Adenylate kinase is the enzyme that transfers a phosphate between adenine nucleotides. The target here came from Bacillales, and its sequence may represent a single domain of the protein.

Target sequence: MRIAVTGKMRSGKDTFANYFIEREFYNLAFADGITDVIAQYFPEAWQEGKPREHYQVIGQAFRQLNPTIWVEHLDDLLGQWFMLDGVNVPVIVTDLRQPNEYEYLKANGFTVVKVETSEELRIERIKKSGDAHKLEYLHHETEKHIDDMDYDYLVTNDTSLVDLLEQAEFLYAELVGEQHD

The site spanned several helices, a short strand and neighbouring loops. It offered acidic patches, exposed aromatic and aliphatic side chains, and a region rich in lysine and arginine. The binder was a 66-residue minibinder that met this surface with its second and third helices, the loop before helix 2 and its C-terminal tail.

Starting binder sequence: MTVEELFDEFLEEVKEIPDGFYSGRDPLRFYRFLVKKGFDDETAKKLARLFQAEIRRRNLRAGDER

Predicted complex (target, then binder):
């Protein structure tokens, strides 16, 4: 089983993905390579929390030199897990946002899941979490491709946690059935 | 011994930057740490998969920062 999750900030994509990660899916992210660069050259950056500016600046600068660089990094990590645990090892990618990421994942047999929540609910969740300063990022450049992105499954998070997890369970059952067919 | 206790030992003995900077590479490092401690291959792989849930519960991995 190979799953990729996309969705806007506070859509509930991380909560949805946790269902699978708690069921022993390997979690890979396109951000993983950026994390490695920051850890090597800016080890102090995490002292005051997650260093958003470092992720955005480094991520974008490297993509300007090689548009697929972070995709290539993920591909290398995926290959290392395949060598360790076999090609059937369950994997979830949690931060799909860009067209070249989508193309890679589809070419490698990933099921793409889009998690949607209304903008009104996302704003409410941002305010409730104490992250009101993040409201300025709702339409940020890093999220502009999500609206137009194709998907294999649509998951809605407009009601309750129970409803979200039931959709995760349904998807899991669907993918187990396809694996045996 | 719990997965959390093994994780804490890994953080103290192997990972030089204990807070933050977790990536998809760290379960491989945790796997190797467990093998060196004498865990069999299948147990080490299973614990490395479970380790990621703990990283996420501790909020030690990048989410939407990219």
């Amino acid at each position: 089983m190979r799953i990729a999750v996309t969705g806007k900030m506070r859509s509930g994509k991380d909560t949805f993905a946790n269902y699978f990660i708690e069921r022993e899916f390997y979690n890979l992210a396109f951000a993983d390579g950026i994390t490695d660069v920051i850890a090597q050259y800016f080890p102090e950056a995490w002292q005051e929390g997650k260093p958003r500016e470092h992720y955005q600046v480094i991520g974008q600068a490297f993509r300007q030199l090689n548009p697929t660089i972070w995709v290539e990094h993920l591909d290398d990590l995926l290959g290392q897990w395949f060598m360790l645990d076999g090609v059937n090892v369950p994997v979830i990618v949690t931060d799909l946002r860009q067209p070249n990421e989508y193309e890679y994942l589809k070419a490698n047999g990933f099921t793409v899941v889009k998690v949607e929540t209304s903008e009104e609910l996302r704003i409410e969740r941002i305010k409730k979490s104490g992250d009101a300063h993040k409201l300025e990022y709702l339409h940020h450049e890093t999220e502009k491709h999500i609206d137009d992105m194709d998907y294999d499954y649509l998951v809605t998070n407009d009601t309750s946690l129970v409803d979200l997890l039931e959709q995760a369970e349904f998807l899991y059952a669907e993918l187990v059935g396809e694996q045996h067919d | 011994m719990t997965v959390e206790e093994l994780f804490d030992e890994f953080l103290e003995e192997v990972k030089e930057i204990p807070d933050g900077f977790y990536s998809g590479r760290d379960p491989l490092r945790f796997y190797r740490f467990l093998v060196k401690k004498g865990f069999d291959d299948e147990t080490a792989k299973k614990l490395a998969r479970l380790f990621q849930a703990e990283i996420r519960r501790r909020n030690l991995r990048a989410g939407d920062e990219r």

All structures and binding outcomes described here were computed, not measured. Each mutant was made from the working design, meaning the best design up to that point, and was compared with it. Mutations always refer to the binder.

## Mutant 1: Lys45Glu

Lys45, in helix 3, lay against target Leu84 and formed a salt bridge with target Asp85. Reversing its charge had a strongly negative predicted effect. The glutamate made a backbone hydrogen bond to target Tyr26 but sat close to Asp85, so an attraction had probably become a repulsion.

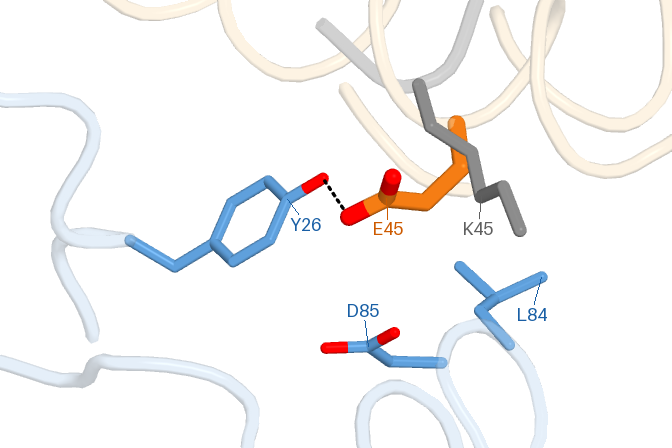
Lys45Glu near target Tyr26, Leu84 and Asp85, with the old side chain in gray, the new one in orange and target residues in blue. These views use one predicted model apiece and draw its polar contacts as dashes; a bond that most other predictions lack is treated as absent in the text.

## Mutant 2: Lys45Arg

The same lysine, beside target Leu84 and Asp85, was exchanged for the other strongly basic residue. This mutant ranked lower. Arginine kept both contacts and the salt bridge, so the local chemistry did not explain the decline. Farther away, binder Asp64 lost its salt bridge to target Arg52 and approached target Asp14.

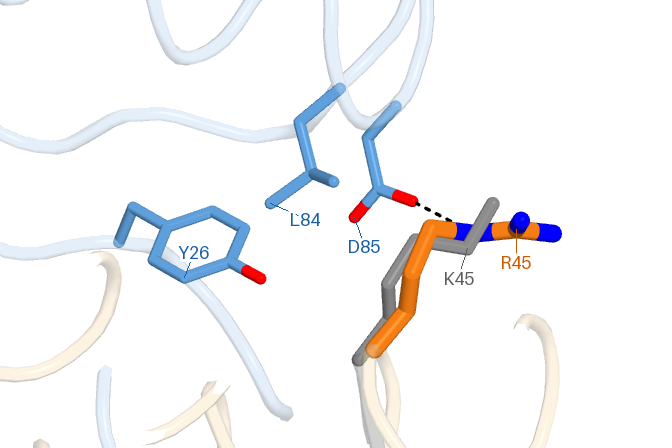
Lys45Arg with target Tyr26, Leu84 and Asp85.

## Mutant 3: Pro27Tyr + Arg49Asn + Arg61His

Pro27 in helix 2 rested on target Trp81, and Arg49 in helix 3 paired with target Glu24 and Asp85. Arg61, in the tail, hydrogen-bonded to target Asn27 and Lys50 and paired with target Asp32. The combination was predicted to impair binding severely. No reliable bound arrangement emerged. Removing two arginines from acidic partners was a plausible cause, although the bulky tyrosine could also have contributed.

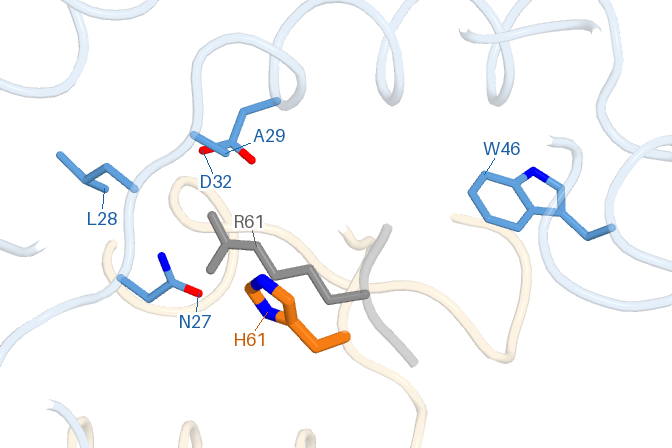
Arg61His with target Asn27, Ala29 and Asp32.

## Mutant 4: Tyr22His + Ser23Asp + Glu65Asn

In the loop before helix 2, Tyr22 grazed target Thr35 and Ser23 hydrogen-bonded to target Asp36. Glu65 in the tail lay against target Lys50, Arg52 and Tyr55. The mutant ranked far lower. His22 found no lasting partner, Asn65 retained only Lys50, and Asp23 placed a negative charge beside Asp36. That repulsion may have mattered, but it was not tested alone.

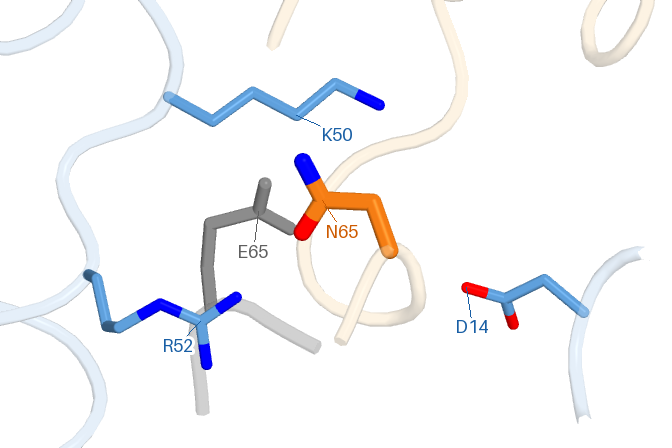
Glu65Asn with target Asp14, Lys50 and Arg52, the old binder laid onto the new pose.

## Mutant 5: Asp64Glu

Asp64, in the tail, touched target Met9 and held target Arg52 through a salt bridge and a backbone hydrogen bond. Lengthening it by one methylene had a large negative predicted effect. Glu64 made no persistent contact, the binder shifted, and its Phe21 lost several hydrophobic partners. Since the charge was unchanged, this position seemed sensitive to side-chain length.

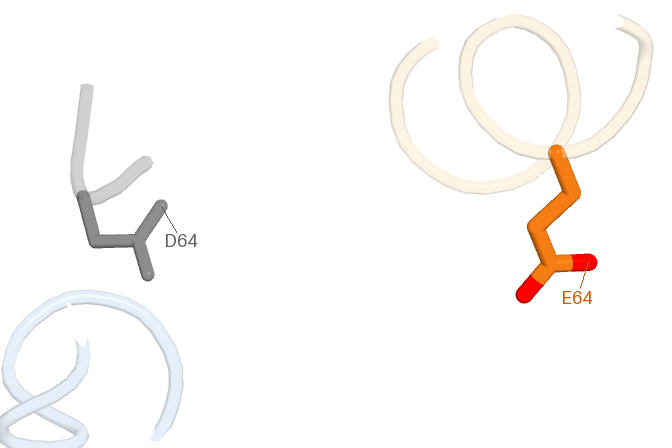
Asp64Glu, the old binder laid onto the new pose, with no target residue near enough to be drawn.

## Mutant 6: Gly63Pro

Gly63 linked the tail to target Arg97 by a backbone hydrogen bond. Proline here was predicted to impair binding. It settled against target Lys50, Arg52 and Tyr55 instead, while binder Gln52 and Arg61 lost contacts along the target strand. Proline restricts the backbone and has no amide hydrogen, so it may have redirected the tail at a cost to neighbouring interactions.

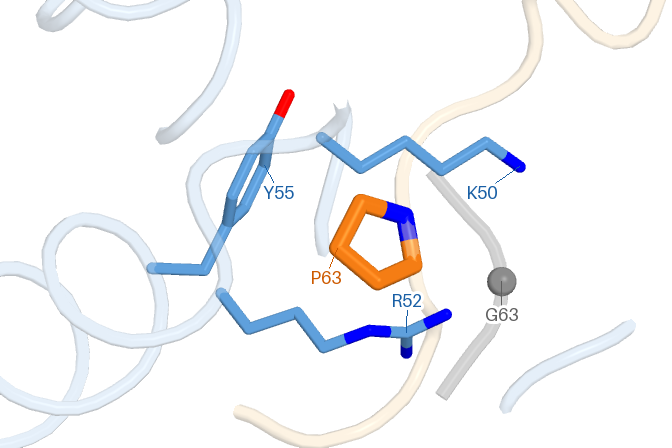
Gly63Pro with target Lys50, Arg52 and Tyr55.

## Mutant 7: Arg57Gln + Asn59Val + Arg66Tyr

Arg57 in helix 3 had no regular partner, and Asn59 in the tail hydrogen-bonded to target Lys50. The terminal Arg66 lay against target Phe30, Ala31 and Ile34 and formed salt bridges with target Asp95 and Glu101. This mutant fell far down the ranking. The pose moved, Gln57 only brushed the target, and Val59 lost contact. Tyr66 touched just Ala31 and Asp95, and its inability to form salt bridges was one likely contributor.

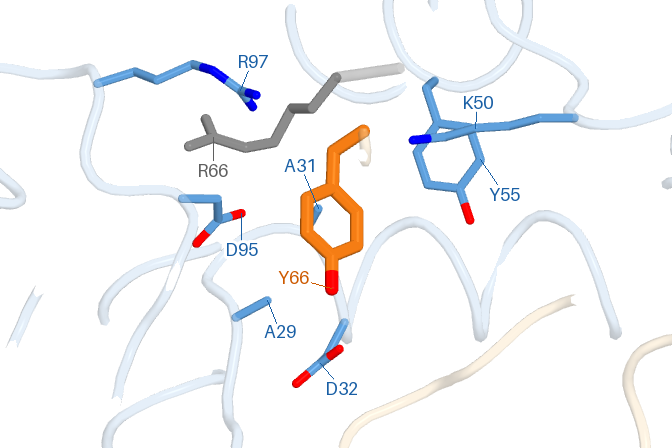
Arg66Tyr with target Ala31, Asp95 and Arg97.

## Mutant 8: Phe21Ala + Pro27Ser + Gly63Pro

Phe21, in the loop before helix 2, covered target Ile38, Ala39, Pro43, Ala45 and Trp46. Pro27 rested on target Trp81, and Gly63 bonded to target Arg97. The predicted effect was positive, and this mutant became the working design, with all three mutations carried forward.

Ala21 retained only Trp46, but binder Pro18 now lay against Pro43 and Trp46. Ser27 touched target Tyr26 as well as Trp81, and the backbones of binder Gly24 and Pro63 bonded to target Tyr26 and Lys50, respectively. The loop and helix 2 may have found a better seat. No single mutation could be credited, and Gly63Pro alone had ranked lower, which suggested that its effect depended on its companions or was outweighed by them.

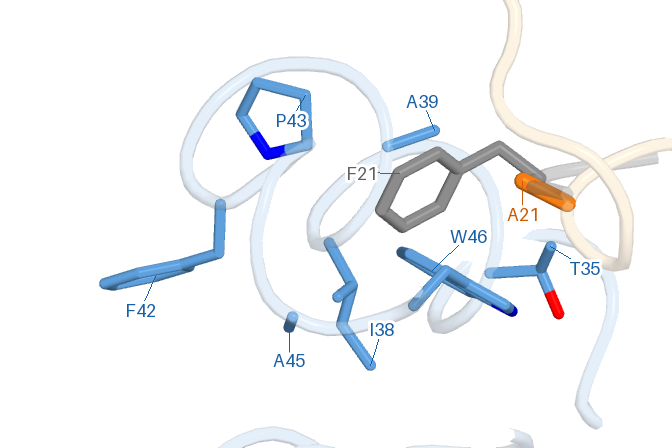
Phe21Ala with target Ile38, Ala39, Pro43, Ala45 and Trp46.

## Mutant 9: Gly20Ala + Glu65Asp + Arg66Tyr

In the new working design, all three residues made backbone hydrogen bonds: Gly20 to target Trp46, Glu65 to the like-charged target Asp14, and Arg66 to target Arg52. The mutant ranked lower. Yet Ala20 touched Trp46, Asp65 paired with target Arg52 and Lys134, and Tyr66 made extensive contacts, including target Tyr55 and Arg97. Binder Pro18 left target Pro43 and Trp46, which may have offset these gains. A longer list of contacts did not guarantee a better prediction.

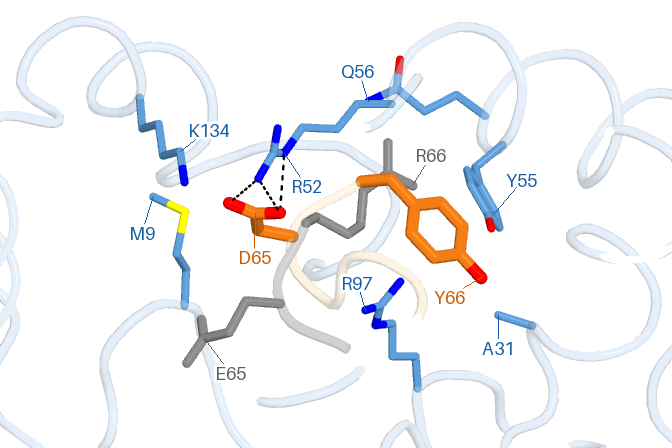
Arg66Tyr and Glu65Asp with target Arg52, Tyr55, Arg97 and Lys134.

## Mutant 10: Ala48Glu + Ala53Leu + Arg61Asp

In helix 3, Ala48 faced target Trp81, and Ala53 faced target Ile21 and Glu22. Arg61 held target Asn27 and Asp32. Together the mutations were predicted to impair binding greatly. Leu53 kept the same neighbours, Glu48 lost Trp81, and Asp61 paired with target Lys50 instead. The new salt bridge apparently could not compensate for losing the arginine's bonds, adding acid near an acidic surface, or both.

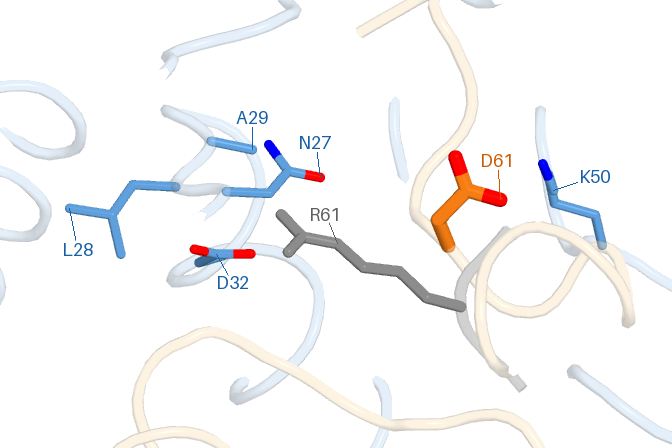
Arg61Asp with target Asn27, Asp32 and Lys50.

## Mutant 11: Lys45Arg

Lys45 now lay against target Leu84 and Asp85 and hydrogen-bonded to the Leu84 backbone. In this background too, the predicted effect of arginine was negative. It kept those contacts and added a salt bridge to Asp85, but binder Lys46 and Arg49 lost interactions with target Glu24. The bulkier guanidinium group may have fitted less well, although the contacts offered no explanation common to both backgrounds.

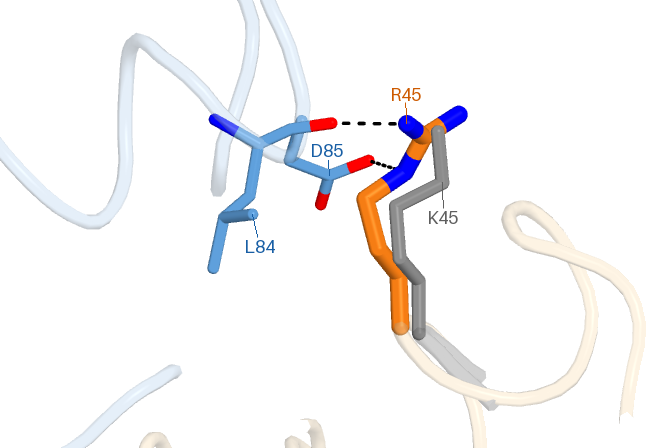
Lys45Arg with target Leu84 and Asp85.

## Mutant 12: Gly20Ile

Gly20, in the loop before helix 2, bonded through its backbone to target Trp46. With isoleucine here, the design ranked lower. Ile20 made no lasting contact, and binder Pro18 lost Trp46, as it had in the mutant containing Gly20Ala. The loop probably needed a backbone shape that glycine adopts more easily than residues with side chains.

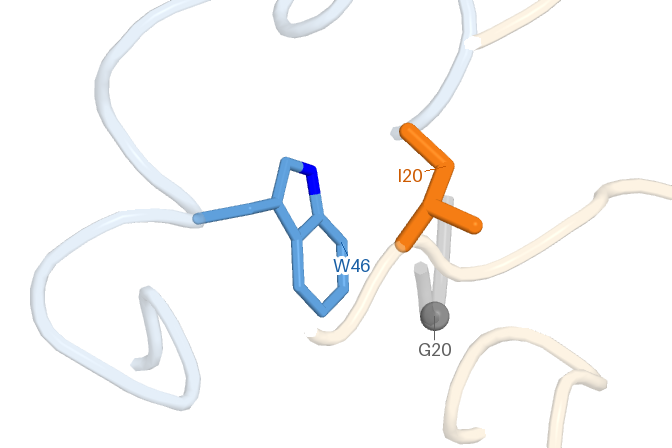
Gly20Ile with target Trp46.

## Mutant 13: Tyr31Asn + Gln52Arg + Arg56His

Tyr31 in helix 2 touched target Leu84. In helix 3, Gln52 lay along target Tyr26 and Asn27, while Arg56 touched target Ile21 and hydrogen-bonded to Asn27. The predicted effect was strongly negative. Asn31 still reached Leu84, binder Arg52 gained a salt bridge to target Asp32, and His56 bonded to target Asn18. However, binder residues 24, 27 and 52 all lost Tyr26, so poorer seating on the strand may have outweighed the new bonds.

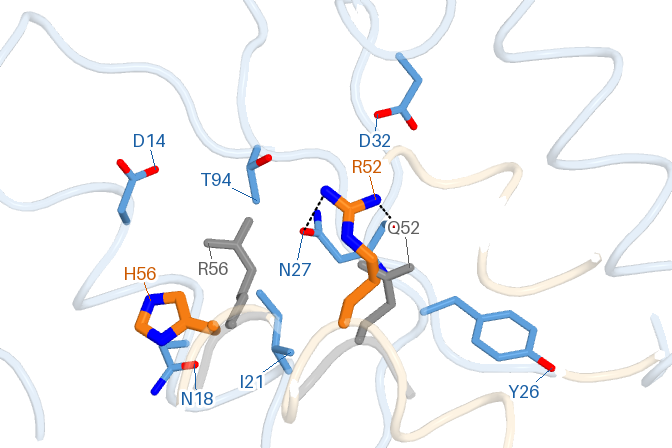
Gln52Arg and Arg56His with target Asn18, Ile21, Tyr26, Asn27 and Asp32.

## Mutant 14: Arg32Gln + Arg57Gln + Arg61His

Arg32 in helix 2 hydrogen-bonded to target Gln80, Arg57 brushed target Glu22, and Arg61 held target Asn27 and Asp32. The mutant ranked much lower. None of the replacements kept a stable contact. Removing three positive charges opposite a largely acidic surface was a likely cause, with Arg61 giving up the most interactions.

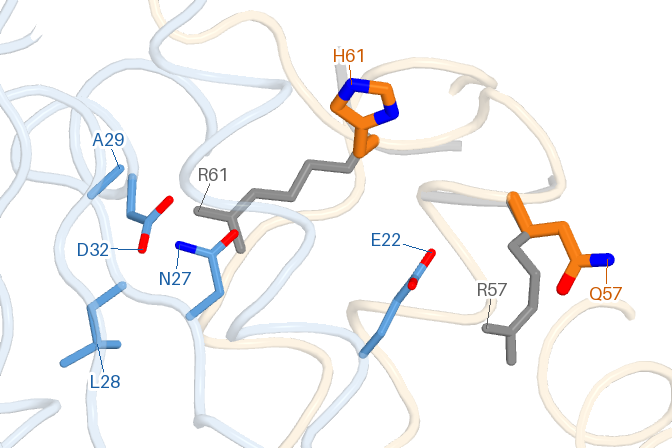
Arg61His and Arg57Gln with target Glu22, Asn27 and Asp32.

## Mutant 15: Asp19Glu + Leu50Ile + Arg57Asn

Asp19, in the loop before helix 2, made only glancing contact with target Trp46, as did Arg57 with target Glu22. Leu50 in helix 3 rested against target Glu24. The predicted effect was essentially neutral, and the working design was kept. Glu19 and Ile50 reproduced the old contacts, and Asn57 hydrogen-bonded to Glu22. These lightly engaged positions seemed to tolerate modest changes.

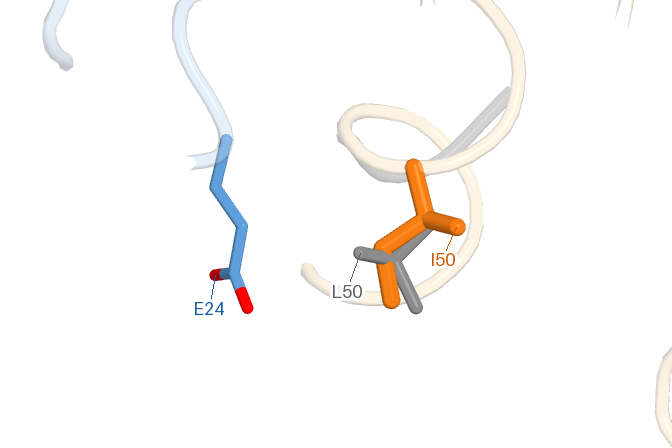
Leu50Ile with target Glu24.

## Mutant 16: Glu65Leu

Glu65 made a backbone hydrogen bond to target Asp14, with the two negative charges close together. Leucine was predicted to improve binding, and the mutation was carried into the working design. Leu65 nestled against target Lys50, Pro51, Arg52 and Tyr55, while binder Asp64 moved away from Asp14 and paired with target Lys13.

The gain probably combined relief of repulsion with nonpolar contact, since the long stems of lysine and arginine can flank a hydrophobic side chain. The polar Asn65 and Asp65 had appeared only alongside other mutations, so they could not separate these explanations.

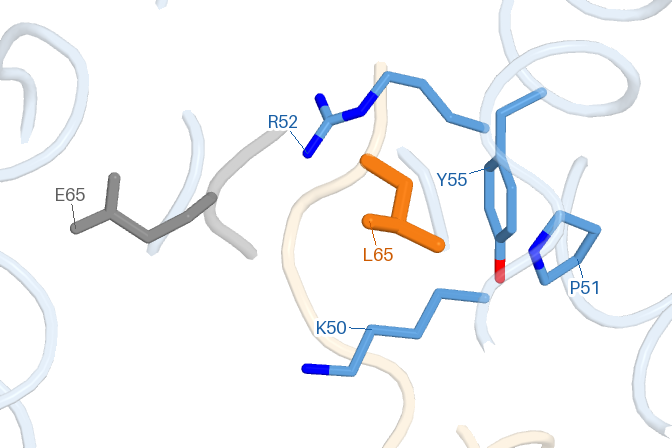
Glu65Leu with target Lys50, Pro51, Arg52 and Tyr55, the old binder laid onto the new pose.

## Mutant 17: Leu28Thr + Arg49His + Arg61Tyr

Leu28 in helix 2 sat among target Leu77, Gln80 and Trp81. Arg49 paired with target Glu24 and Asp85, and Arg61 held target Asn27 and Asp32. This combination was predicted to impair binding sharply. Thr28 touched only target Leu84. His49 retained Glu24 and reached target Tyr26 and Pro90, and Tyr61 bonded to Asn27, but neither formed a salt bridge. Both hydrophobic and charge complementarity had probably suffered.

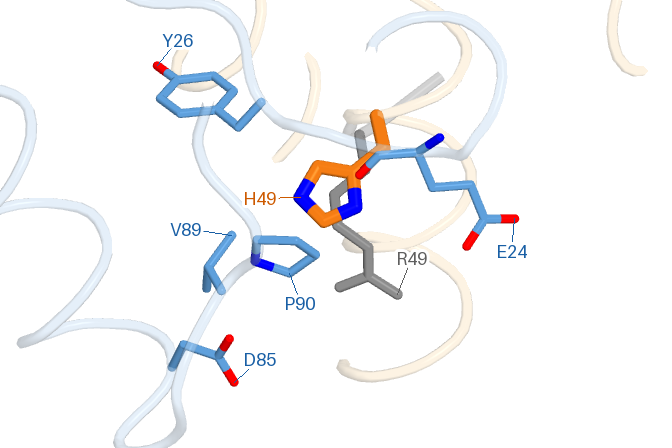
Arg49His with target Glu24, Tyr26, Asp85 and Pro90.

## The best design

Mutant 16 was the best overall, carrying Phe21Ala + Pro27Ser + Gly63Pro + Glu65Leu. It ranked higher than the starting binder, and its interface was predicted with confidence.

Final binder sequence: MTVEELFDEFLEEVKEIPDGAYSGRDSLRFYRFLVKKGFDDETAKKLARLFQAEIRRRNLRAPDLR

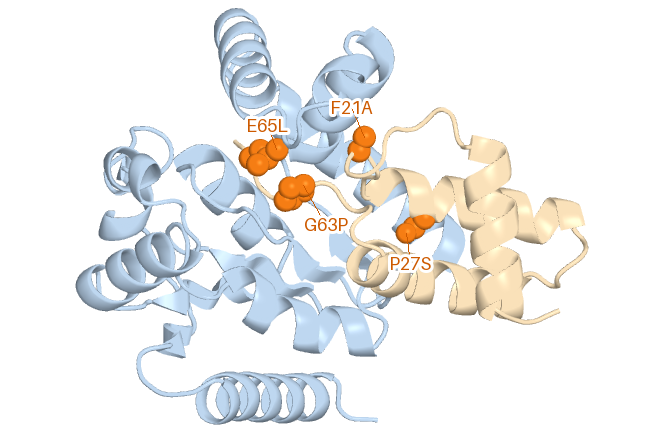
The whole final complex, with the target in pale blue, the binder in pale orange and the side chains that differ from the start as orange spheres.

## What the target wanted from a binder

The predictions favored basic side chains opposite the target's acidic patches. Binder Lys45 beside target Asp85 outranked both glutamate and arginine. In the final model, binder Arg25 paired with target Asp36, Arg49 with Glu24 and Asp85, Arg61 with Asp32, and Arg66 with Asp95 and Glu101. Every mutant replacing Arg49, Arg61 or Arg66 ranked lower, although none changed them singly.

Nonpolar contacts completed the modelled interface: binder Leu28 and Ala48 against target Trp81, Tyr31 against target Leu84, and Pro18 against target Pro43 and Trp46. Single mutations supported leucine at binder position 65, beside target Pro51 and Tyr55, glycine at 20 and the short aspartate at 64. Ala21, Ser27 and Pro63 were favored only as a set, while positions 19, 50 and 57 appeared tolerant.

The predictions argued against placing acids beside target Asp14, Asp36 or Asp85, adding bulk at binder position 20, and giving up the arginines that met acidic partners. Even conservative substitutions, or ones that added contacts, could lower predicted binding when interactions elsewhere were lost.